# Antibody substitutions at an aspartate-centred site on ribonuclease H

An aspartate sits in a short loop of the target, bacterial ribonuclease H, between a helix and the strands that make up much of the site. The binder is an antibody Fv that approaches this loop with both chains.

Target sequence: MIDSSVNTIEEFDLSREERVIEIQNLIETLRIADEIANKGYLITSSELADLMDINASAVTSRGDHWSWRNWVVSRVRREGNQILWQLEKID

Starting Fv: VH: QVQLVQSGAEVKKPGSSVKVSCKASGYTFTFPYMNWVRQAPGQGLEYLGIIINKNLPPNYNEKFKGRVTITADKSTSTAYMELSSLRSEDTAVYYCAREPLTEADSPDGMYVWGQGTMVTVSS VL: DVVMTQSPLSLPVTLGQPASISCRSSQSVVDDVGTTWLYWFQQRPGQSPRRLIYQASNRDSGVPDRFSGSGSGTDFTLKISRVEAEDVGVYYCMQNLDLPETFGQGTKLEIK

A model of the two together, with the target as the first chain:
């Protein structure tokens, strides 16, 4: 009988290295958001939801105009079949 | 807390222009996001347009055929709507309105309207 | 333009009785992720409009719970469970999914 202690150890502990990787992922998220805002890119509800790591319906349920971290998020009126969003950095 | 205070009533002649101001208080006007709506006497509400932010051109109701200009001044926390080539049918109360800026963990706040600005167009 | 059609346009109601206002849009006001961009406003005599309901069914802050919104797609209803004297005014539905934003004609609620 062989017990896999690797699986038990993985469930038991988030290592410092894994926590550092999560911070690195956060930094990349913030850099992406900053680039979107600085360049004036318009993104879809689904793309914004992916950036925020939430469901797309949670993006739209917030309404037209709301803040998230260092940015204000604003709905651009629908043209065609998709809602687009713009980010502006909070000074 | 959030308040929108508009400029006073105006009487204008046909063919002239009017510029209505809307001063925001109770939040930082870094983001000019502002809707403009009008209401002719005894009539319903009619959308004019919106300014979202400094990076996007305002979006206008095509009915006004380029007669509407919406702008904002961050330094005075004031949005403006200008209607040119005025006609008698432009006689109306003009409103500014917006959602207050909310945080993601409290996603909706009360929709705020200005008190309205009566514009009368007559000879 | 999305046409918003309200009925009735005039609604006399006895104090304490329920009221119901219908709004129909000429096309769906639901976006590609399922959010409904339908709103209800109240305008009391001599006042600016006030938002009551956002996204079809959510009451705005400070709106009494006797107001409720429902519906989906193109058919929406605003209900007042027990009409009070302060409810006199004109009620508008509005969509802001598609440009331009458009309002219904208004429903004037009066006390009999």
């Amino acid at each position: 009988m062989i017990d896999s202690s690797v699986n038990t150890i993985e469930e038991f502990d988030l290592s410092r290295e894994e926590r550092v990787i999560e911070i690195q992922n956060l930094i990349e998220t913030l850099r992406i958001a900053d680039e979107i805002a600085n360049k004036g890119y318009l993104i879809t509800s689904s793309e914004l939801a992916d950036l925020m790591d939430i469901n797309a319906s949670a993006v739209t349920s917030r309404g037209d105009h709301w803040s998230w971290r260092n940015w204000v998020v604003s709905r651009v009126r629908r043209e065609g079949n998709q809602i687009l969003w713009q980010l502006e950095k909070i000074d | 807390q959030v308040q929108l205070v508009q400029s006073g009533a105006e009487v204008k002649k046909p063919g002239s222009s009017v510029k209505v101001s809307c001063k925001a208080s109770g939040y930082t006007f870094t983001f000019p996001y502002m809707n403009w709506v009008r209401q002719a006497p005894g009539q319903g509400l009619e959308y004019l347009g919106i300014i979202i932010n400094k990076n996007l051109p305002p979006n206008y109701n095509e009915k006004f055929k380029g007669r509407v200009t919406i702008t904002a001044d961050k330094s005075t926390s004031t949005a403006y709507m200008e209607l040119s080539s005025l006609r008698s049918e432009d006689t109306a109360v003009y409103y500014c309105a917006r959602e207050p800026l909310t945080e993601a963990d409290s996603p909706d706040g009360m929709y705020v309207w200005g008190q309205g600005t009566m514009v009368t167009v007559s000879s | 333009d999305v046409v918003m059609t309200q009925s009735p346009l005039s609604l006399p109601v006895t104090l304490g009785q329920p009221a119901s206002i219908s709004c129909r849009s000429s096309q769906s006001v639901v976006d590609d992720v399922g959010t409904t961009w339908l709103y209800w406003f109240q305008q009391r005599p001599g006042q600016s409009p006030r938002r009551l309901i956002y996204q079809a069914s959510n009451r705005d802050s400070g709106v009494p719970d006797r107001f409720s919104g429902s519906g989906s797609g193109t058919d929406f209803t605003l209900k007042i469970s027990r009409v009070e004297a302060e409810d006199v005014g004109v009620y508008y539905c509005m969509q802001n999914l598609d440009l331009p934003e458009t309002f219904g004609q208004g429903t004037k609620l009066e006390i009999k």

Binder residues carry H: for the heavy chain or L: for the light chain, and unprefixed residues belong to the target. Numbering is sequential along each chain and follows no antibody scheme. The heavy chain covers the aspartate, Asp64, along with His65, Val72, Val76 and Glu88, while the light chain lies over Thr60, Arg75 and Ile83.

All structures and binding effects here, however plausible, are computed rather than measured. Each step compares a substitution with the reference, meaning the best design so far.

## 1. L:N96G

Replacing L:Asn96 in CDR-L3 with glycine is predicted to be harmless but no improvement, so the starting Fv remains the reference. The side-chain hydrogen bonds to Asp64 and Arg75 disappear, while the backbone bond to Arg75 survives. A new hydrogen bond from L:Asp31 to Thr60 may help offset the loss.

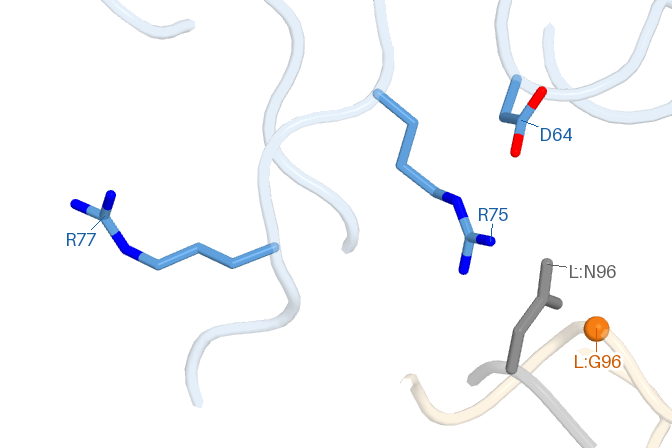
L:N96G is shown with Asp64, Arg75 and Arg77, with the old side chain in gray, the new one in orange and target residues in blue. In every panel, a dashed line is a polar contact in that particular model; some don't hold up in repeat predictions, and the text doesn't count them.

## 2. L:D31N

With L:D31N in CDR-L1, the Fv is predicted to bind far more weakly, and the aspartate is retained. L:Asp31 rests against Ile83, but the variant cannot be placed reliably on the target. Because asparagine is nearly the same size, the negative charge may be what matters, perhaps through attraction to nearby Arg78.

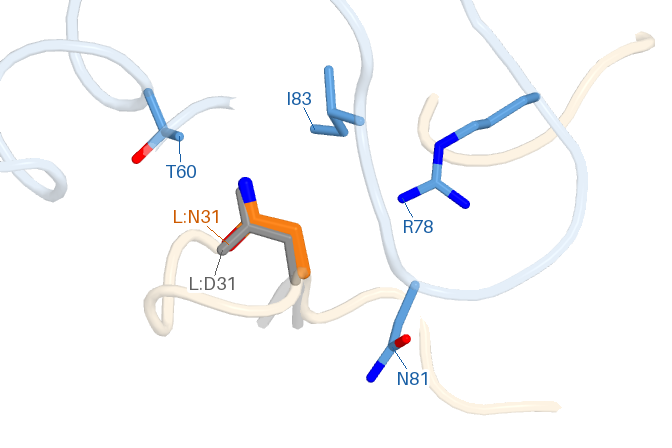
L:D31N is shown with Thr60, Arg78, Asn81 and Ile83.

## 3. L:D31G

Glycine at the same position is predicted to be very harmful and is also set aside. Again, no dependable binding geometry emerges. Glycine removes the side chain that meets Ile83 and can loosen a loop, but the loss it shares with asparagine is the carboxylate, which makes that the simpler explanation.

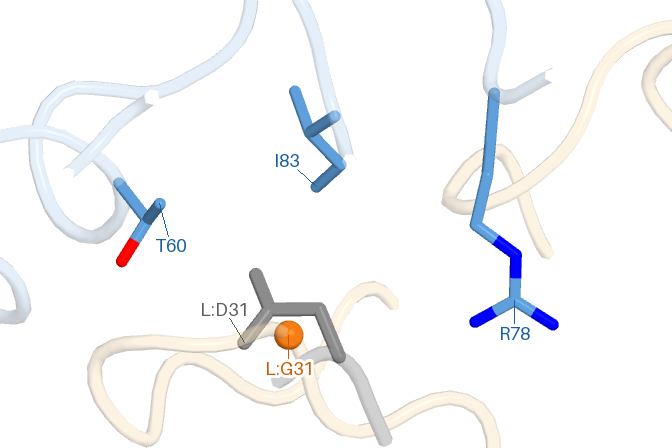
The L:D31G variant is laid onto the reference pose beside Thr60, Arg78 and Ile83.

## 4. H:E103D

Shortening H:Glu103 in CDR-H3 to aspartate is predicted to be helpful, and this variant becomes the reference. Both acids only graze Ser67, so direct contacts do not explain the gain. Elsewhere, H:Tyr33 trades a hydrogen bond to the Asp64 side chain for one to the Arg75 backbone, H:Ile50 meets Arg77, and the H:Glu99 backbone bonds to His65. The shorter residue may let the heavy chain settle differently.

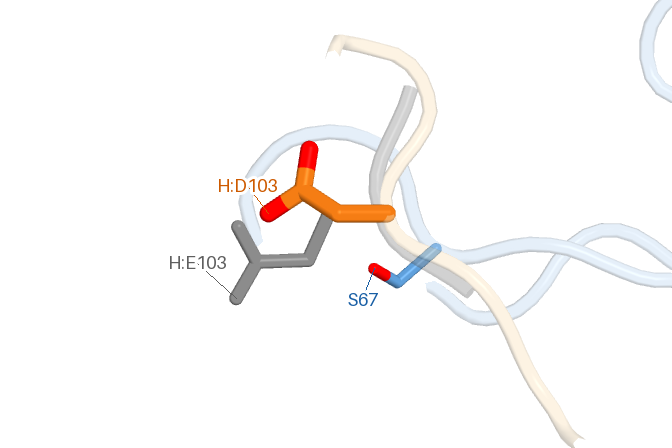
H:E103D is shown beside Ser67.

## 5. L:T35K

The CDR-L1 substitution L:T35K is predicted to be strongly harmful and is not kept. Threonine lies against Thr60 and hydrogen-bonds to it. Lysine stretches along Ser57, Thr60 and Ser61 without that bond. This helix face probably suits a compact hydroxyl better than a long cation with no acidic partner.

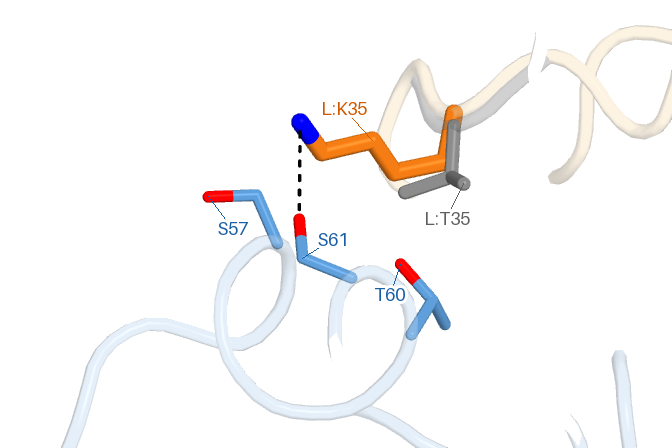
L:T35K is shown with Ser57, Thr60 and Ser61.

## 6. H:N53K

An Fv carrying H:N53K in CDR-H2 is predicted to bind much more weakly, so the reference stands. Asparagine hydrogen-bonds to Gln86 and Glu88, whereas lysine only leans against them and forms no salt bridge despite the neighbouring acid. The geometry of the short amide appears to matter more than an opposite charge.

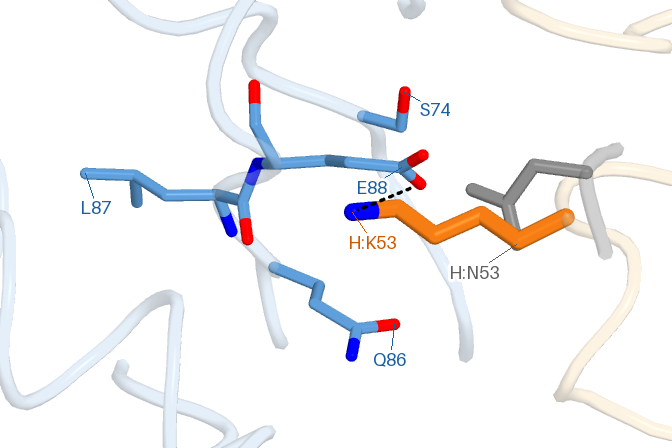
H:N53K is shown with Ser74, Gln86, Leu87 and Glu88.

## 7. H:N55H

Histidine in place of H:Asn55, also in CDR-H2, is predicted to be neutral and is not carried forward. The hydrogen bond to Glu88 gives way to glancing contact with Gln86 and Glu88. That bond seems dispensable, possibly because H:Asn53 serves the same patch.

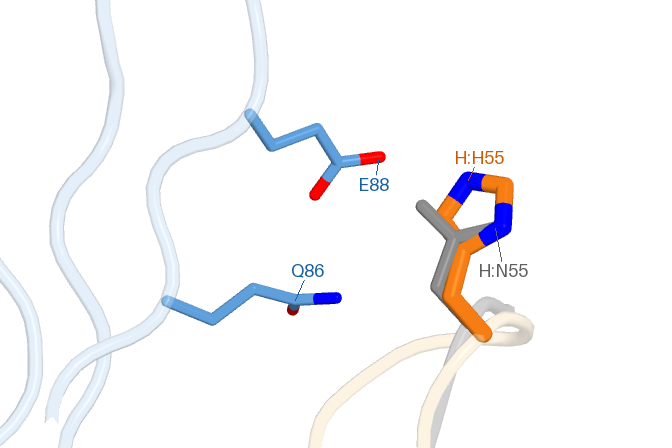
H:N55H is shown beside Gln86 and Glu88.

## 8. H:L56F

Enlarging H:Leu56 in CDR-H2 to phenylalanine is predicted to be harmful, and leucine stays. Leucine fits against Val76 and Gln86, while the ring keeps only Val76. H:Tyr33 also loses its bond to the Arg75 backbone, and H:Ile50 leaves Arg77. The rigid ring may shift the surrounding interface at a cost that new light-chain hydrogen bonds do not repay.

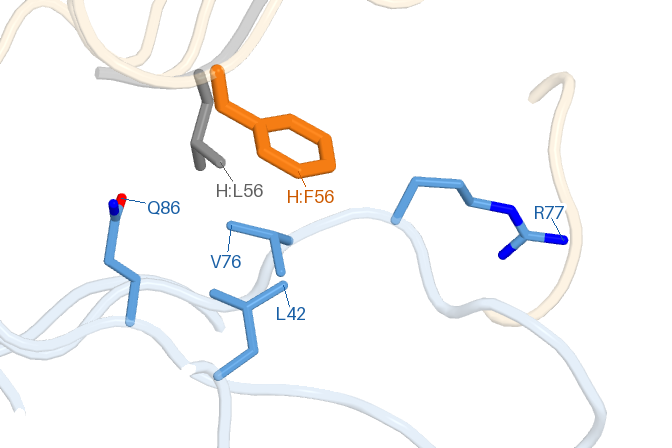
H:L56F is shown with Leu42, Val76, Arg77 and Gln86.

## 9. H:Y33R

With H:Y33R in CDR-H1, the Fv is predicted to bind more tightly, and the substitution joins H:E103D in the reference. Tyrosine contacts Asp64, His65 and Ser74 and hydrogen-bonds to the backbones of Asp64 and Arg75. Arginine preserves the packing against Asp64 and His65 and the bond to Arg75, and adds a salt bridge to Asp64. This pairing plausibly outweighs repulsion from the nearby Arg75 side chain.

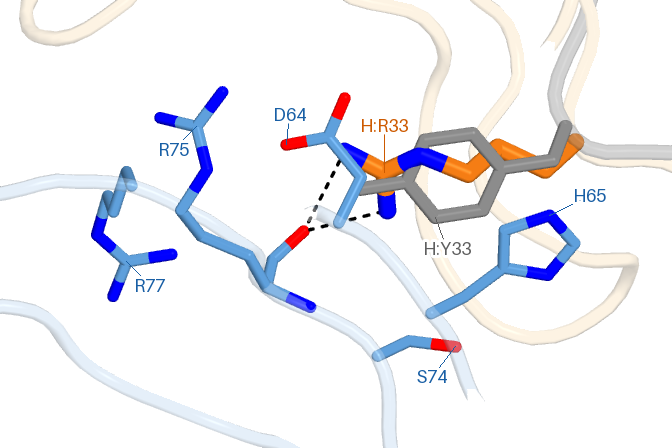
H:Y33R is shown with Asp64, His65, Ser74, Arg75 and Arg77.

## 10. H:T102N

The CDR-H3 substitution H:T102N is predicted to be harmless, with no gain to displace the reference. Asparagine keeps the backbone bonds to Ser67, adds bonds to the backbones of Arg62 and His65, and touches Trp66. Meanwhile, L:Val33 loses contact with Ser57 and Thr60. The main contribution here may be backbone pairing, which either residue supplies.

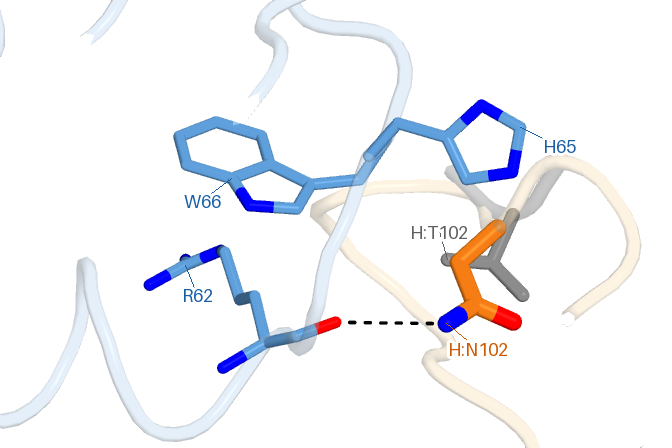
H:T102N is shown with Arg62, His65 and Trp66.

## 11. H:L56F with H:Arg33 present

On the reference that now carries H:Arg33, H:L56F is again predicted to be harmful and is dropped. This time the ring keeps both Val76 and Gln86 and reaches Leu42, but H:Leu101 separates from Val72. Losing Gln86 therefore cannot explain both results. A more consistent inference is that the added bulk disturbs packing elsewhere.

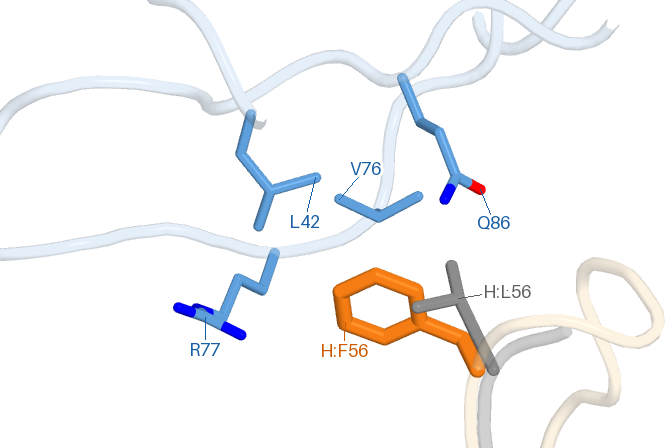
H:L56F is shown among Leu42, Val76, Arg77 and Gln86.

## 12. H:F31T

Exchanging H:Phe31 in CDR-H1 for threonine leaves predicted binding about the same, and the reference is unchanged. Phenylalanine spans Val72 and Glu88, whereas threonine touches only Val72. A small branched side chain apparently provides enough cover for this part of the strands.

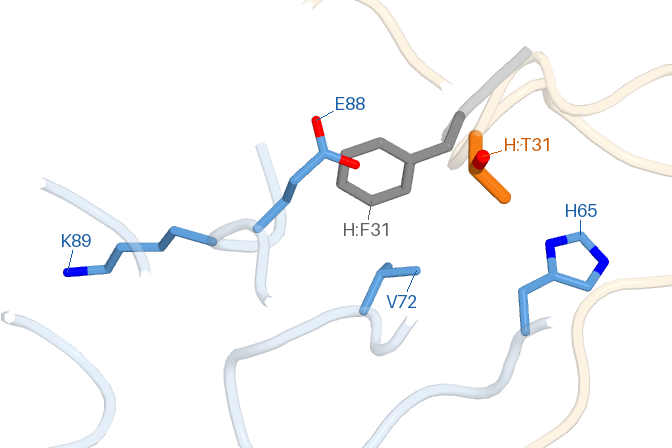
H:F31T is shown with His65, Val72, Glu88 and Lys89.

## 13. H:E99P

Proline in place of H:Glu99 in CDR-H3 is predicted to be helpful and enters the reference. Glutamate holds a negative charge close to Asp64. Proline instead nestles against that residue and keeps the backbone bond to His65, while H:Pro100 and H:Thr102 gain backbone bonds to His65. Relief of repulsion and a stiffer loop may both contribute, and this substitution cannot separate them.

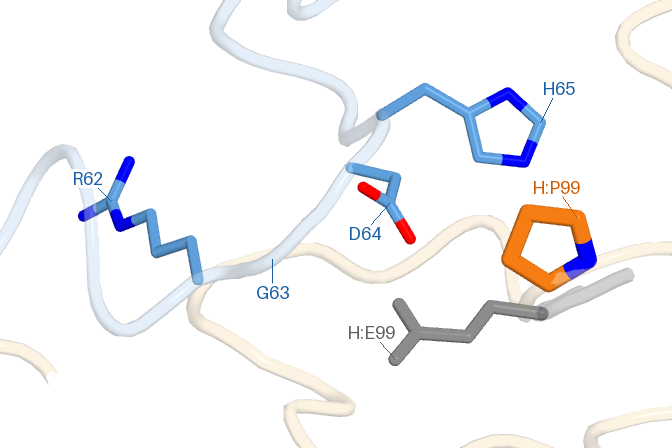
H:E99P is shown with Arg62, Gly63, Asp64 and His65.

## 14. L:W37Q

The L:W37Q variant in CDR-L1 is predicted to bind more weakly, so tryptophan is retained. Its indole covers Thr60, Gly63, Arg75 and Ile83, bridging helix, loop and strands. Glutamine merely brushes Thr60 and Arg75, and probably lacks the broad surface needed to fill this junction.

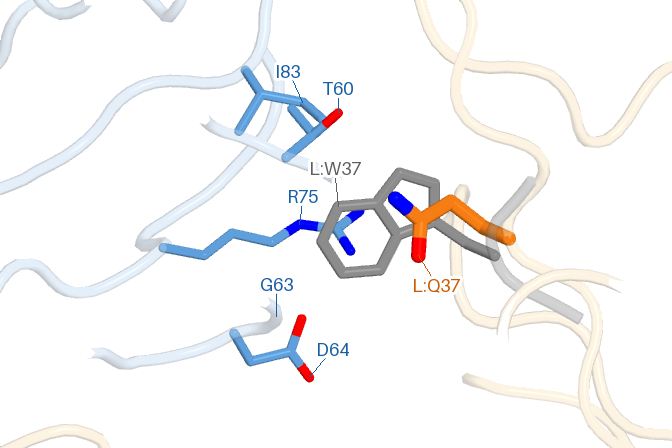
L:W37Q is shown with Thr60, Gly63, Asp64, Arg75 and Ile83.

## 15. H:P100A

Changing H:Pro100 in CDR-H3 to alanine is predicted to be harmful, and the reference holds. The backbone bond to His65 is lost, and neighbouring H:Pro99 loses its hold on Asp64 and His65, although other hydrogen bonds form. Alanine has the same backbone carbonyl, so the proline ring probably acts by holding the loop in position.

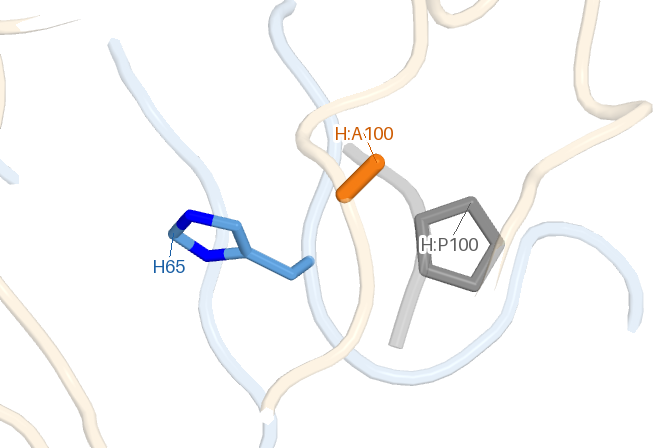
H:P100A is shown beside His65.

## 16. L:V33L

The CDR-L1 substitution L:V33L is predicted to be harmless but brings no advantage, so valine stays. Valine lies across Ala56, Ser57 and Thr60, while leucine reaches only Ala56. The exact fit of this side chain against the helix seems to matter little.

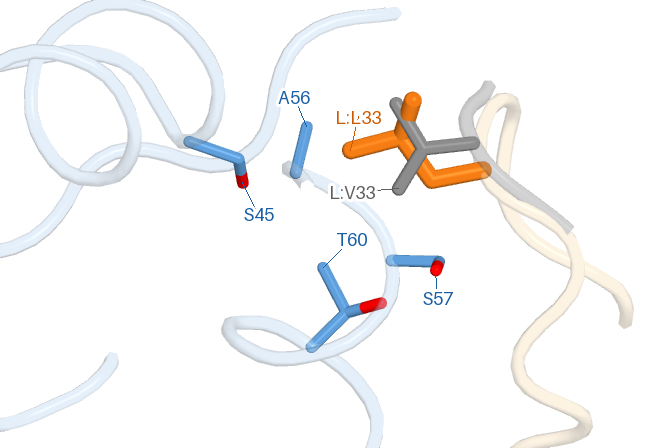
L:V33L is shown with Ser45, Ala56, Ser57 and Thr60.

## The resulting design

The best design of the series combines H:Y33R, H:E99P and H:E103D. It is predicted to bind far more tightly than the starting Fv, and its interface is modelled with confidence.

Final Fv: VH: QVQLVQSGAEVKKPGSSVKVSCKASGYTFTFPRMNWVRQAPGQGLEYLGIIINKNLPPNYNEKFKGRVTITADKSTSTAYMELSSLRSEDTAVYYCARPPLTDADSPDGMYVWGQGTMVTVSS VL: DVVMTQSPLSLPVTLGQPASISCRSSQSVVDDVGTTWLYWFQQRPGQSPRRLIYQASNRDSGVPDRFSGSGSGTDFTLKISRVEAEDVGVYYCMQNLDLPETFGQGTKLEIK

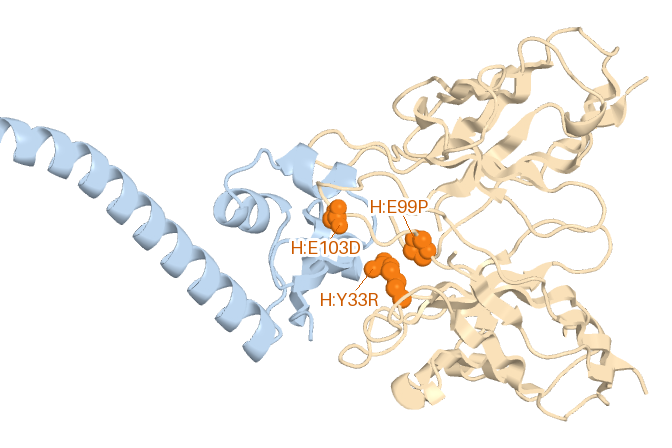
The final complex is shown with the target in pale blue, the binder in pale orange and the side chains that differ from the start as orange spheres.

## What the target favors

Around Asp64, the predictions favor a positive partner, H:Arg33, and an uncharged proline over glutamate at H:99. H:Pro99 and H:Pro100 appear to position CDR-H3 for backbone hydrogen bonds to His65 and Ser67. Aspartate is preferred to glutamate at H:103, and in the final model it hydrogen-bonds to Ser67.

Around Thr60 and Ile83, the favored side chains are an acid at L:Asp31, a small hydroxyl at L:Thr35 and a broad aromatic ring at L:Trp37. On the strands, they are a short amide at H:Asn53, facing Gln86 and Glu88, and a medium aliphatic group at H:Leu56, against Val76.

The largest predicted penalties come from replacing L:Asp31 with asparagine or glycine and from putting lysine at L:35 or H:53. Phenylalanine at H:56, glutamine at L:37 and alanine at H:100 are also disfavored. H:31, H:55, H:102, L:33 and L:96 each tolerate the one alternative examined. Overall, the predictions favor matched charge, loop shape and side-chain size over simply adding contacts.